Shaping a nanobody against a DUF503 protein

The surface this nanobody covers is a mostly helical patch on a DUF503 domain-containing protein from Syntrophomonadaceae. One helix offers a leucine among several acidic side chains, and a neighbouring stretch offers arginine and lysine.

Target: MEVIIMYILYGSANIYLPYSSSLKDKRKIIQSIIARIRKRFNISIAEVEFNDLRQRGKLGFAAVAASYGEAELFLTSIKEVLDLHLDDIEITDFDYKILS

Starting nanobody: QVQLQESGGGLVQAGGSLRLSCAASGNTSGIWYMGWYRQAPGKEREFVAGIVGDRYTAYADSVKGRFTISRDNAKNTVYLQMNSLKPEDTAVYYCAVAKEDEPYGPTNPKYWGQGTQVTVSS

The predicted pose of the binder on its target:
Amino acid sequence: MEVIIMYILYGSANIYLPYSSSLKDKRKIIQSIIARIRKRFNISIAEVEFNDLRQRGKLGFAAVAASYGEAELFLTSIKEVLDLHLDDIEITDFDYKILS
Amino acid sequence: QVQLQESGGGLVQAGGSLRLSCAASGNTSGIWYMGWYRQAPGKEREFVAGIVGDRYTAYADSVKGRFTISRDNAKNTVYLQMNSLKPEDTAVYYCAVAKEDEPYGPTNPKYWGQGTQVTVSS
Repeated sequence: MEVIIMYILYGSANIYLPYSSSLKDKRKIIQSIIARIRKRFNISIAEVEFNDLRQRGKLGFAAVAASYGEAELFLTSIKEVLDLHLDDIEITDFDYKILS
Repeated sequence: QVQLQESGGGLVQAGGSLRLSCAASGNTSGIWYMGWYRQAPGKEREFVAGIVGDRYTAYADSVKGRFTISRDNAKNTVYLQMNSLKPEDTAVYYCAVAKEDEPYGPTNPKYWGQGTQVTVSS
């Protein structure tokens, strides 16, 4: 019997933007993060909470992977993009699940 | 415009160790991902280990606890320390990288090495 094995990574990151002075400033930073992540791999990602707050954001993400290792690569890739923006943001919470 | 050269493969007895190296040359600026993949005869190439940036690592379940990936940014070199080797680890091992500002990543790396043979005898 053939079993189709696939993994689903989903989660969110809460972000504080201490130097953002407007919604425009925040959105520029958030869109830069989203664009860089999307360039690395095929993923659904968007700001899902705090859209009206100039210094807060929550990014929600989901991706399908062929193996647990690939799902971990997606997770680590997201974390690394966030790390590249630490001059502009602080990560206040990061939650995820990998389902099979 | 990135050239990758693997080394360190060879024949080893089960339970033994090997260390693979992969040196990147050419236009190496912006490499954000370096990884190891392997292909056994009659099987599809599979992910073995990857390092994102300079510290985030991921491993295939079959090698977790036995293999360790690391990189030396000054030399643009990634390493795979393979311990407690098993006959099922026998494969051609390939190094691959992805660069910033290109639409490629760990699932579809653009730059690949030619591979190095690892053979584990029982």

All structures and binding outcomes here are computed, and none is measured. Residues are numbered sequentially along each chain, and belong to the binder unless marked as the target's. Each mutant is made from, and compared with, the best design so far, and its changes carry forward only if it does better.

In what direction, if any, would arginine in place of Gly53 and isoleucine in place of Glu102 move binding?

Result: Downward, by prediction. In CDR2, Arg53 forms a salt bridge with target Glu80, which glycine only grazes, but it also approaches target Arg36 and Arg40, where repulsion may outweigh the gain. Position 102 in CDR3 just brushes target Lys39 either way. Neither change is tested alone.

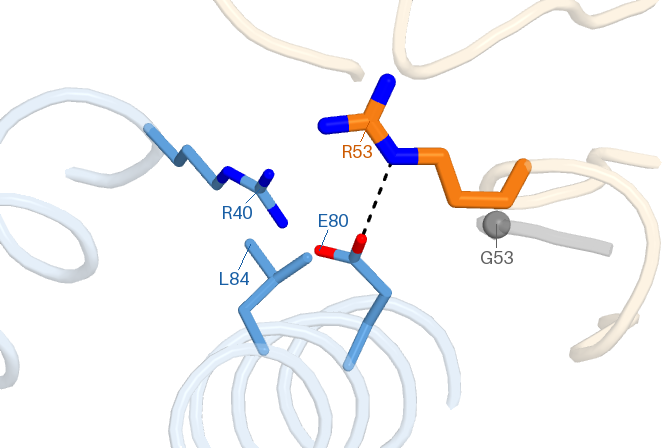
Arginine in place of Gly53 near target Arg40, Glu80 and Leu84, with the old side chain gray, the new orange and target residues blue. Only one of the repeated predictions is pictured each time, with dashes for its possible hydrogen bonds; the description keeps to bonds found in a majority of the models.

Is a mutant with threonine in place of Asp101, glutamate in place of Tyr104 and arginine in place of Thr107 better, worse or tied?

Result: A predicted tie. Within CDR3, position 101 loses its salt bridge to target Lys39, and position 104 stays peripheral. Arg107 trades packing on target Glu70 and Phe74 for a salt bridge to that glutamate and a hydrogen bond to the backbone of target Val64. Gains and losses may cancel.

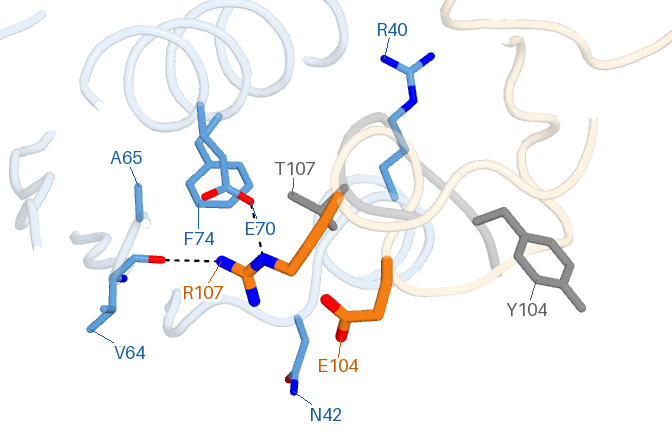
Arginine in place of Thr107 and glutamate in place of Tyr104, with target Arg40, Asn42, Val64 and Glu70.

What do asparagine in place of Tyr56 and lysine in place of Thr107 do to the interaction?

Result: They are predicted to loosen it greatly. The mutant cannot be placed reliably, so its contacts are unknown. Tyr56 in CDR2 lies along target Thr76, Lys79, Glu80 and Asp83, hydrogen bonding to the aspartate. Asparagine probably cannot cover that stretch, though Lys107 may share the blame.

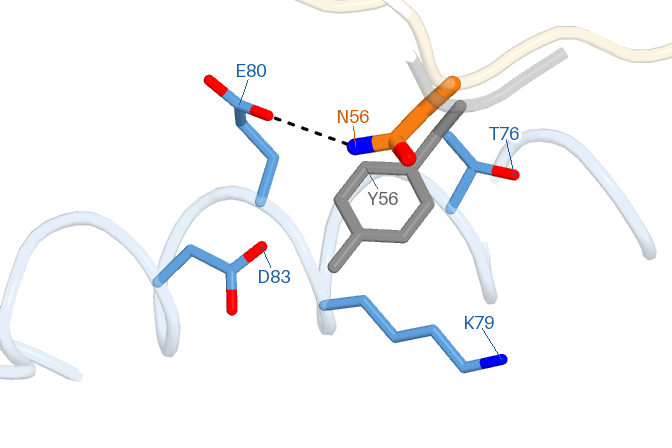
Asparagine in place of Tyr56, with target Thr76, Lys79, Glu80 and Asp83.

Does tryptophan in place of Asp101 enhance binding?

Result: No, predicted binding is about the same. The salt bridge to target Lys39 gives way to packing on target Arg36, which Glu100 now touches too. Aromatic rings suit arginine's flat, charged end, but here the trade appears even.

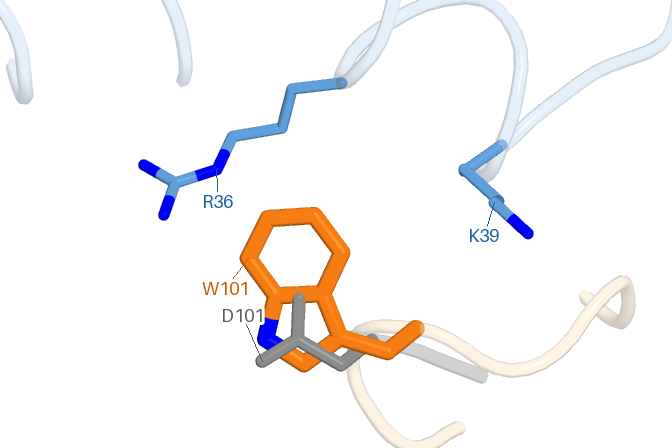
Tryptophan in place of Asp101, with target Arg36 and Lys39.

Were the binder to carry glycine in place of Pro103 and leucine in place of Pro109, how would it fare?

Result: Likely better, and this becomes the best design so far. Contacts do not explain it: before and after, position 103 only skims target Lys39 and position 109 has no lasting partner. Removing rigid prolines may let CDR3 settle more comfortably.

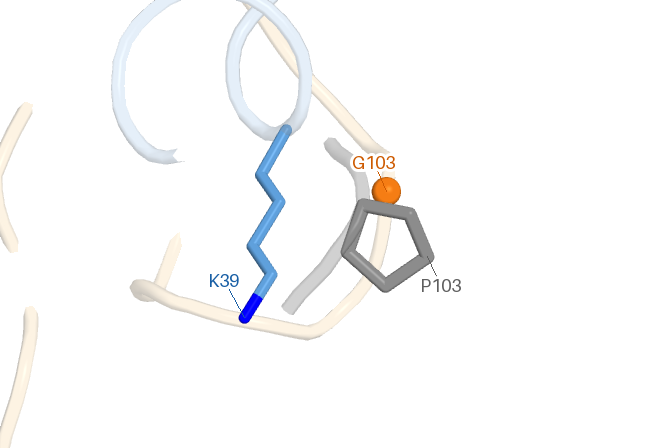
Glycine in place of Pro103, with target Lys39.

Which way, if any, would serine in place of Gly53 move binding?

Result: Downward, in the model. Serine adds a hydrogen bond to target Glu80, but Val52, Tyr56 and Ala58 lose packing on target Thr76, Asp83 and Glu72, respectively. The new bond seems to come at the expense of CDR2's wider fit.

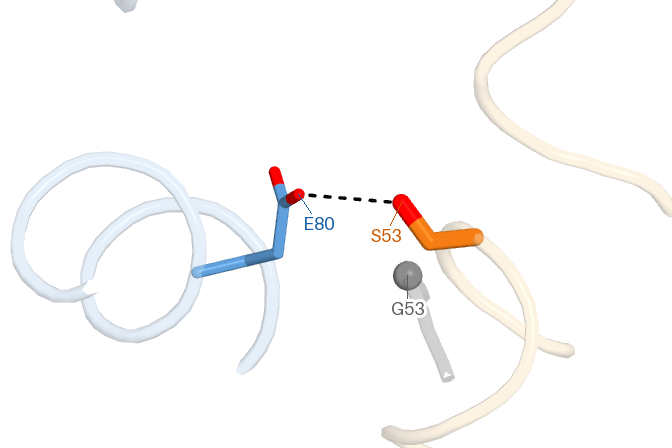
Serine in place of Gly53, with target Glu80.

Which tag fits tyrosine in place of Gly53, valine in place of Ala58 and aspartate in place of Gly103: better, worse or tie?

Result: Worse, by a large predicted margin. No dependable model of the complex emerges. Ala58 in CDR2 sits against target Glu72 and Leu73, where branched valine might crowd the helix, but the effects of the three changes cannot be separated.

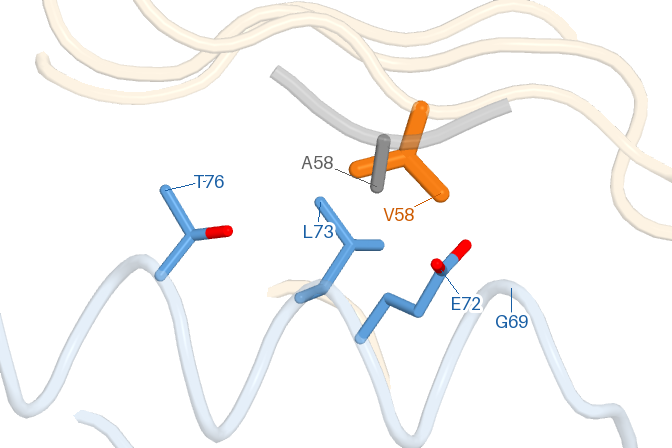
Valine in place of Ala58, with target Gly69, Glu72, Leu73 and Thr76.

What does tryptophan in place of Asp101 do to the interaction with Gly103 and Leu109 present?

Result: It is predicted to tighten it, and the change is kept. The salt bridge goes again, but the ring now rests on target Ala35 and Lys39 as well as Arg36. Since this change tied earlier, the loop without those prolines probably presents the ring better.

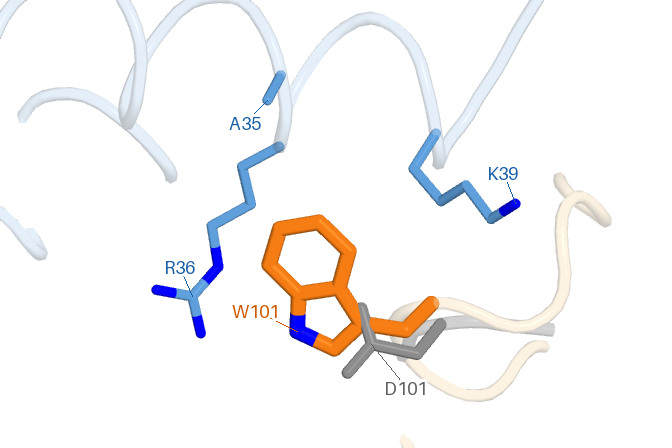
Tryptophan in place of Asp101, with target Ala35, Arg36 and Lys39.

Does leucine in place of both Tyr33 and Val52 enhance binding?

Result: No, it sharply reduces predicted binding. Position 33 in CDR1 still meets target Leu73. Position 52 in CDR2 keeps target Thr76 and Ser77 but exchanges target Glu80 for Leu73, while Tyr56 and Trp101 lose some packing. The longer side chain at 52 may unsettle the fit, though neither change is isolated.

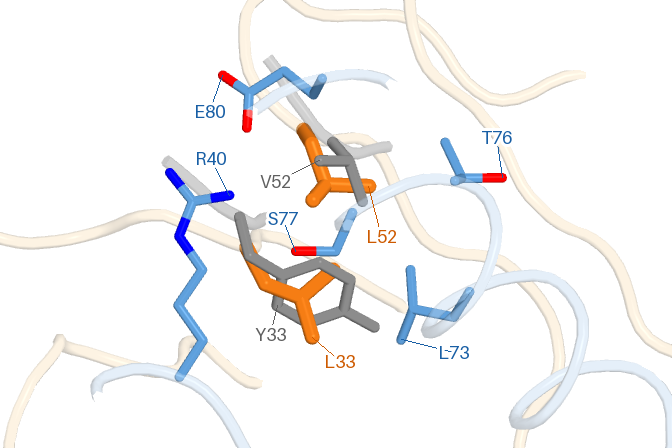
Leucine in place of Val52 and Tyr33, with target Leu73, Thr76, Ser77 and Glu80.

How would the binder fare with tryptophan in place of Arg55?

Result: Likely far worse than the best design so far. Arg55 in CDR2 forms a salt bridge with target Asp83, which a neutral ring cannot do. The mutant's placement is uncertain, so either lost charge or added bulk could be responsible.

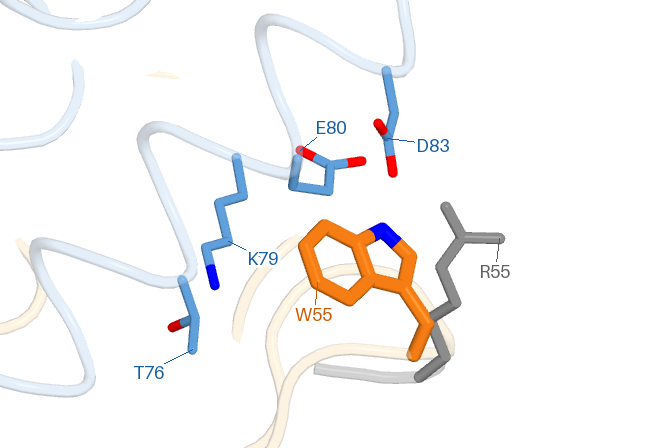
Tryptophan in place of Arg55, laid onto the earlier design's pose, with target Thr76, Lys79, Glu80 and Asp83.

In what direction, if any, would alanine in place of Trp32 move binding?

Result: Steeply downward, by prediction. The CDR1 tryptophan leans on target Arg40, whereas alanine holds no lasting contact. Tyr104 picks up hydrogen bonds to that arginine, but Val52 loses target Thr76 and Pro106 loses target Leu73. The large ring appears to anchor the interface.

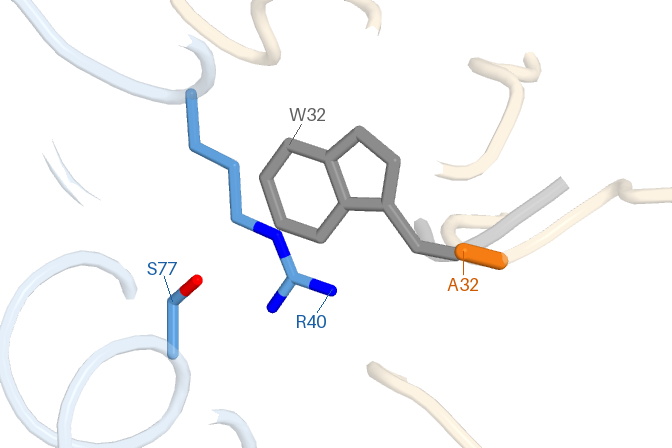
Alanine in place of Trp32, with target Arg40 and Ser77.

Is a mutant with arginine in place of both Tyr56 and Gly105 better, worse or tied?

Result: Predicted to be far worse. Arg56 keeps most of tyrosine's partners and forms a salt bridge with target Asp83, while position 105 in CDR3 moves from grazing target Arg40 to grazing target Glu70. Trp101 leaves target Arg36. These contacts hardly explain so large a drop; the lost ring or glycine's flexibility may matter.

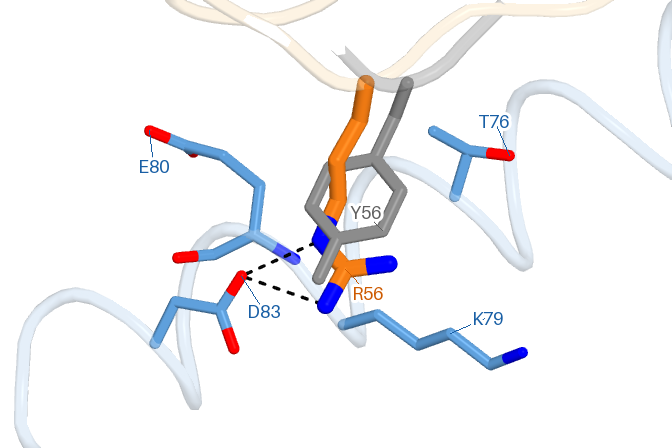
Arginine in place of Tyr56, with target Thr76, Lys79, Glu80 and Asp83.

What do glutamate in place of Tyr33 and histidine in place of Gly53 do to the interaction?

Result: They loosen the modelled interaction. Glu33 still touches target Leu73 and His53 settles against target Glu80, but the binder shifts, parting Trp32 from target Arg40 and framework Phe47 from target Leu73. A charge beside that nonpolar leucine is one plausible cost.

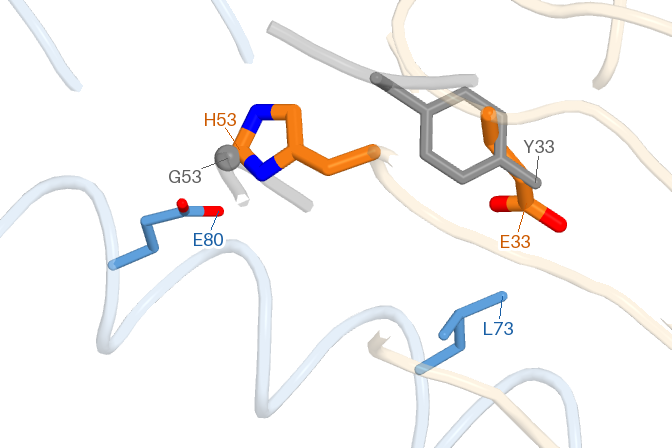
Glutamate in place of Tyr33 and histidine in place of Gly53, with target Leu73 and Glu80.

Does isoleucine in place of Pro106 enhance binding?

Result: No, computed binding falls a long way. This CDR3 position gives up packing on target Leu73, and its backbone instead hydrogen bonds to target Glu70. Proline here probably both shapes the loop and covers the leucine.

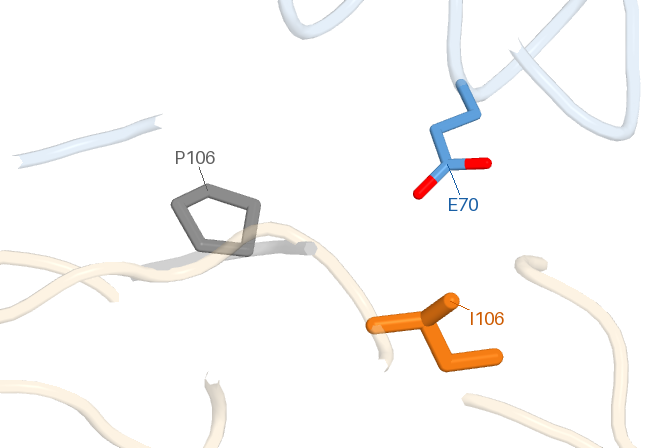
Isoleucine in place of Pro106, with the old binder laid onto the new pose beside target Glu70.

Were the binder to carry alanine in place of Tyr33, serine in place of Gly53 and leucine in place of Ala98, how would it fare?

Result: Likely better, and all three carry forward. Ala33 lets go of target Leu73, Leu98 in CDR3 just reaches it, and Ser53 rests on target Glu80. Trp32 gains target Ser77 and a hydrogen bond to the backbone of target Arg40, and framework Tyr37 hydrogen bonds to target Glu70. Losses include the salt bridge from Arg55 to target Asp83. Serine alone did worse, so the combination may reseat the binder, with no single change earning the credit.

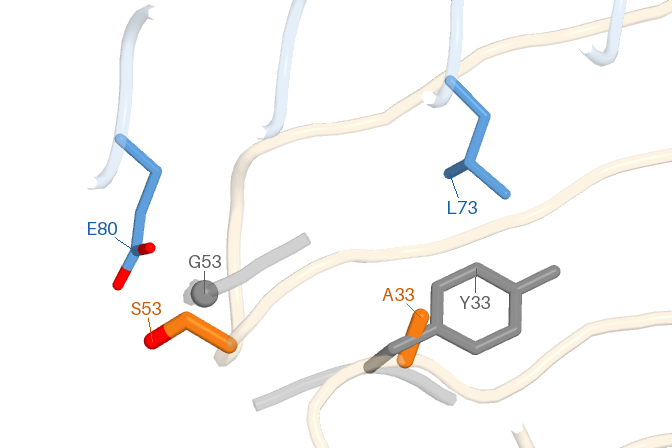
Serine in place of Gly53 and alanine in place of Tyr33, with target Leu73 and Glu80.

Which way, if any, would tyrosine in place of Gly50 and glycine in place of Tyr104 move binding?

Result: Far downward, by prediction. Gly50 in CDR2 scarcely meets target Leu73, whereas tyrosine packs and hydrogen bonds along target Glu72, Leu73 and Thr76. Yet Trp32 and Tyr37 lose their new hydrogen bonds, suggesting that the ring props the surfaces apart. Position 104 has no stable contact either way, but glycine could loosen CDR3.

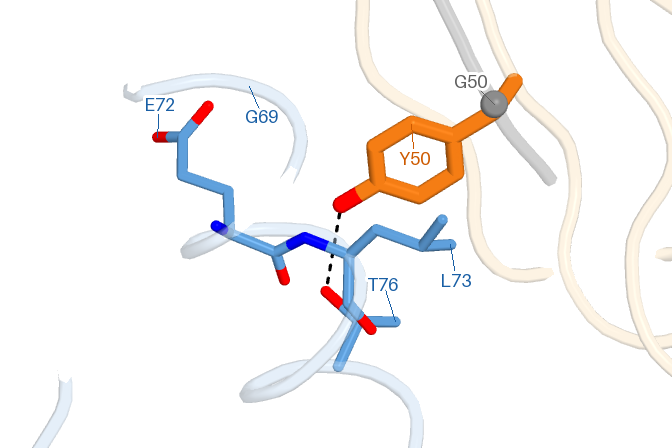
Tyrosine in place of Gly50, with target Gly69, Glu72, Leu73 and Thr76.

The best design overall carries Ala33, Ser53, Leu98, Trp101, Gly103 and Leu109. It is predicted to bind far better than the start, with a confidently modelled interface.

Final nanobody: QVQLQESGGGLVQAGGSLRLSCAASGNTSGIWAMGWYRQAPGKEREFVAGIVSDRYTAYADSVKGRFTISRDNAKNTVYLQMNSLKPEDTAVYYCAVLKEWEGYGPTNLKYWGQGTQVTVSS

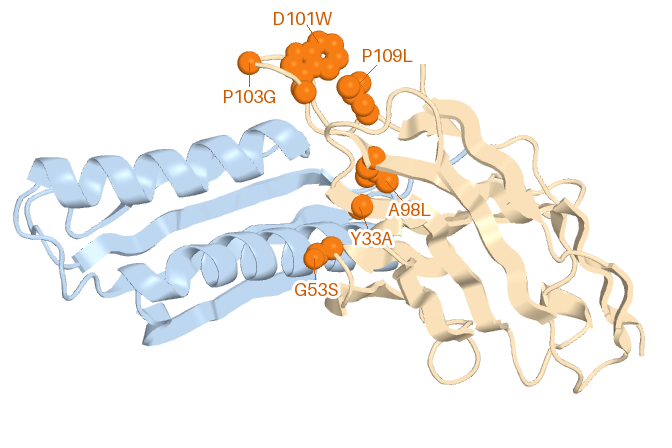
The whole final complex, with the target pale blue, the binder pale orange and side chains that differ from the start as orange spheres.

Along the target's acidic helix, the predictions favor close nonpolar packing edged by polar partners. Phe47, Val52 and Ala58 surround target Leu73, and aromatic Tyr56 spans target Thr76, Glu80 and Asp83. Tyr37 and Lys110 engage target Glu70, and Lys64 pairs with target Glu72. At the basic stretch, they favor the large ring of Trp32 on target Arg40, Phe41 and Phe74, acidic Glu100 beside target Arg36 and Arg40, and, once Gly103 and Leu109 are present, Trp101, whose backbone bonds to that of target Lys39.

The predictions also favor keeping Pro106, and prefer arginine to tryptophan at 55. They disfavor shrinking Trp32 and, on the less direct evidence of combined changes, replacing Tyr56 or adding bulk at 50, 52 or 58. At 53, mutants with large side chains all fare worse, and serine is favored only alongside Ala33 and Leu98. An added hydrogen bond or salt bridge is no promise of better predicted binding, so each is best judged by what happens to the fit around it.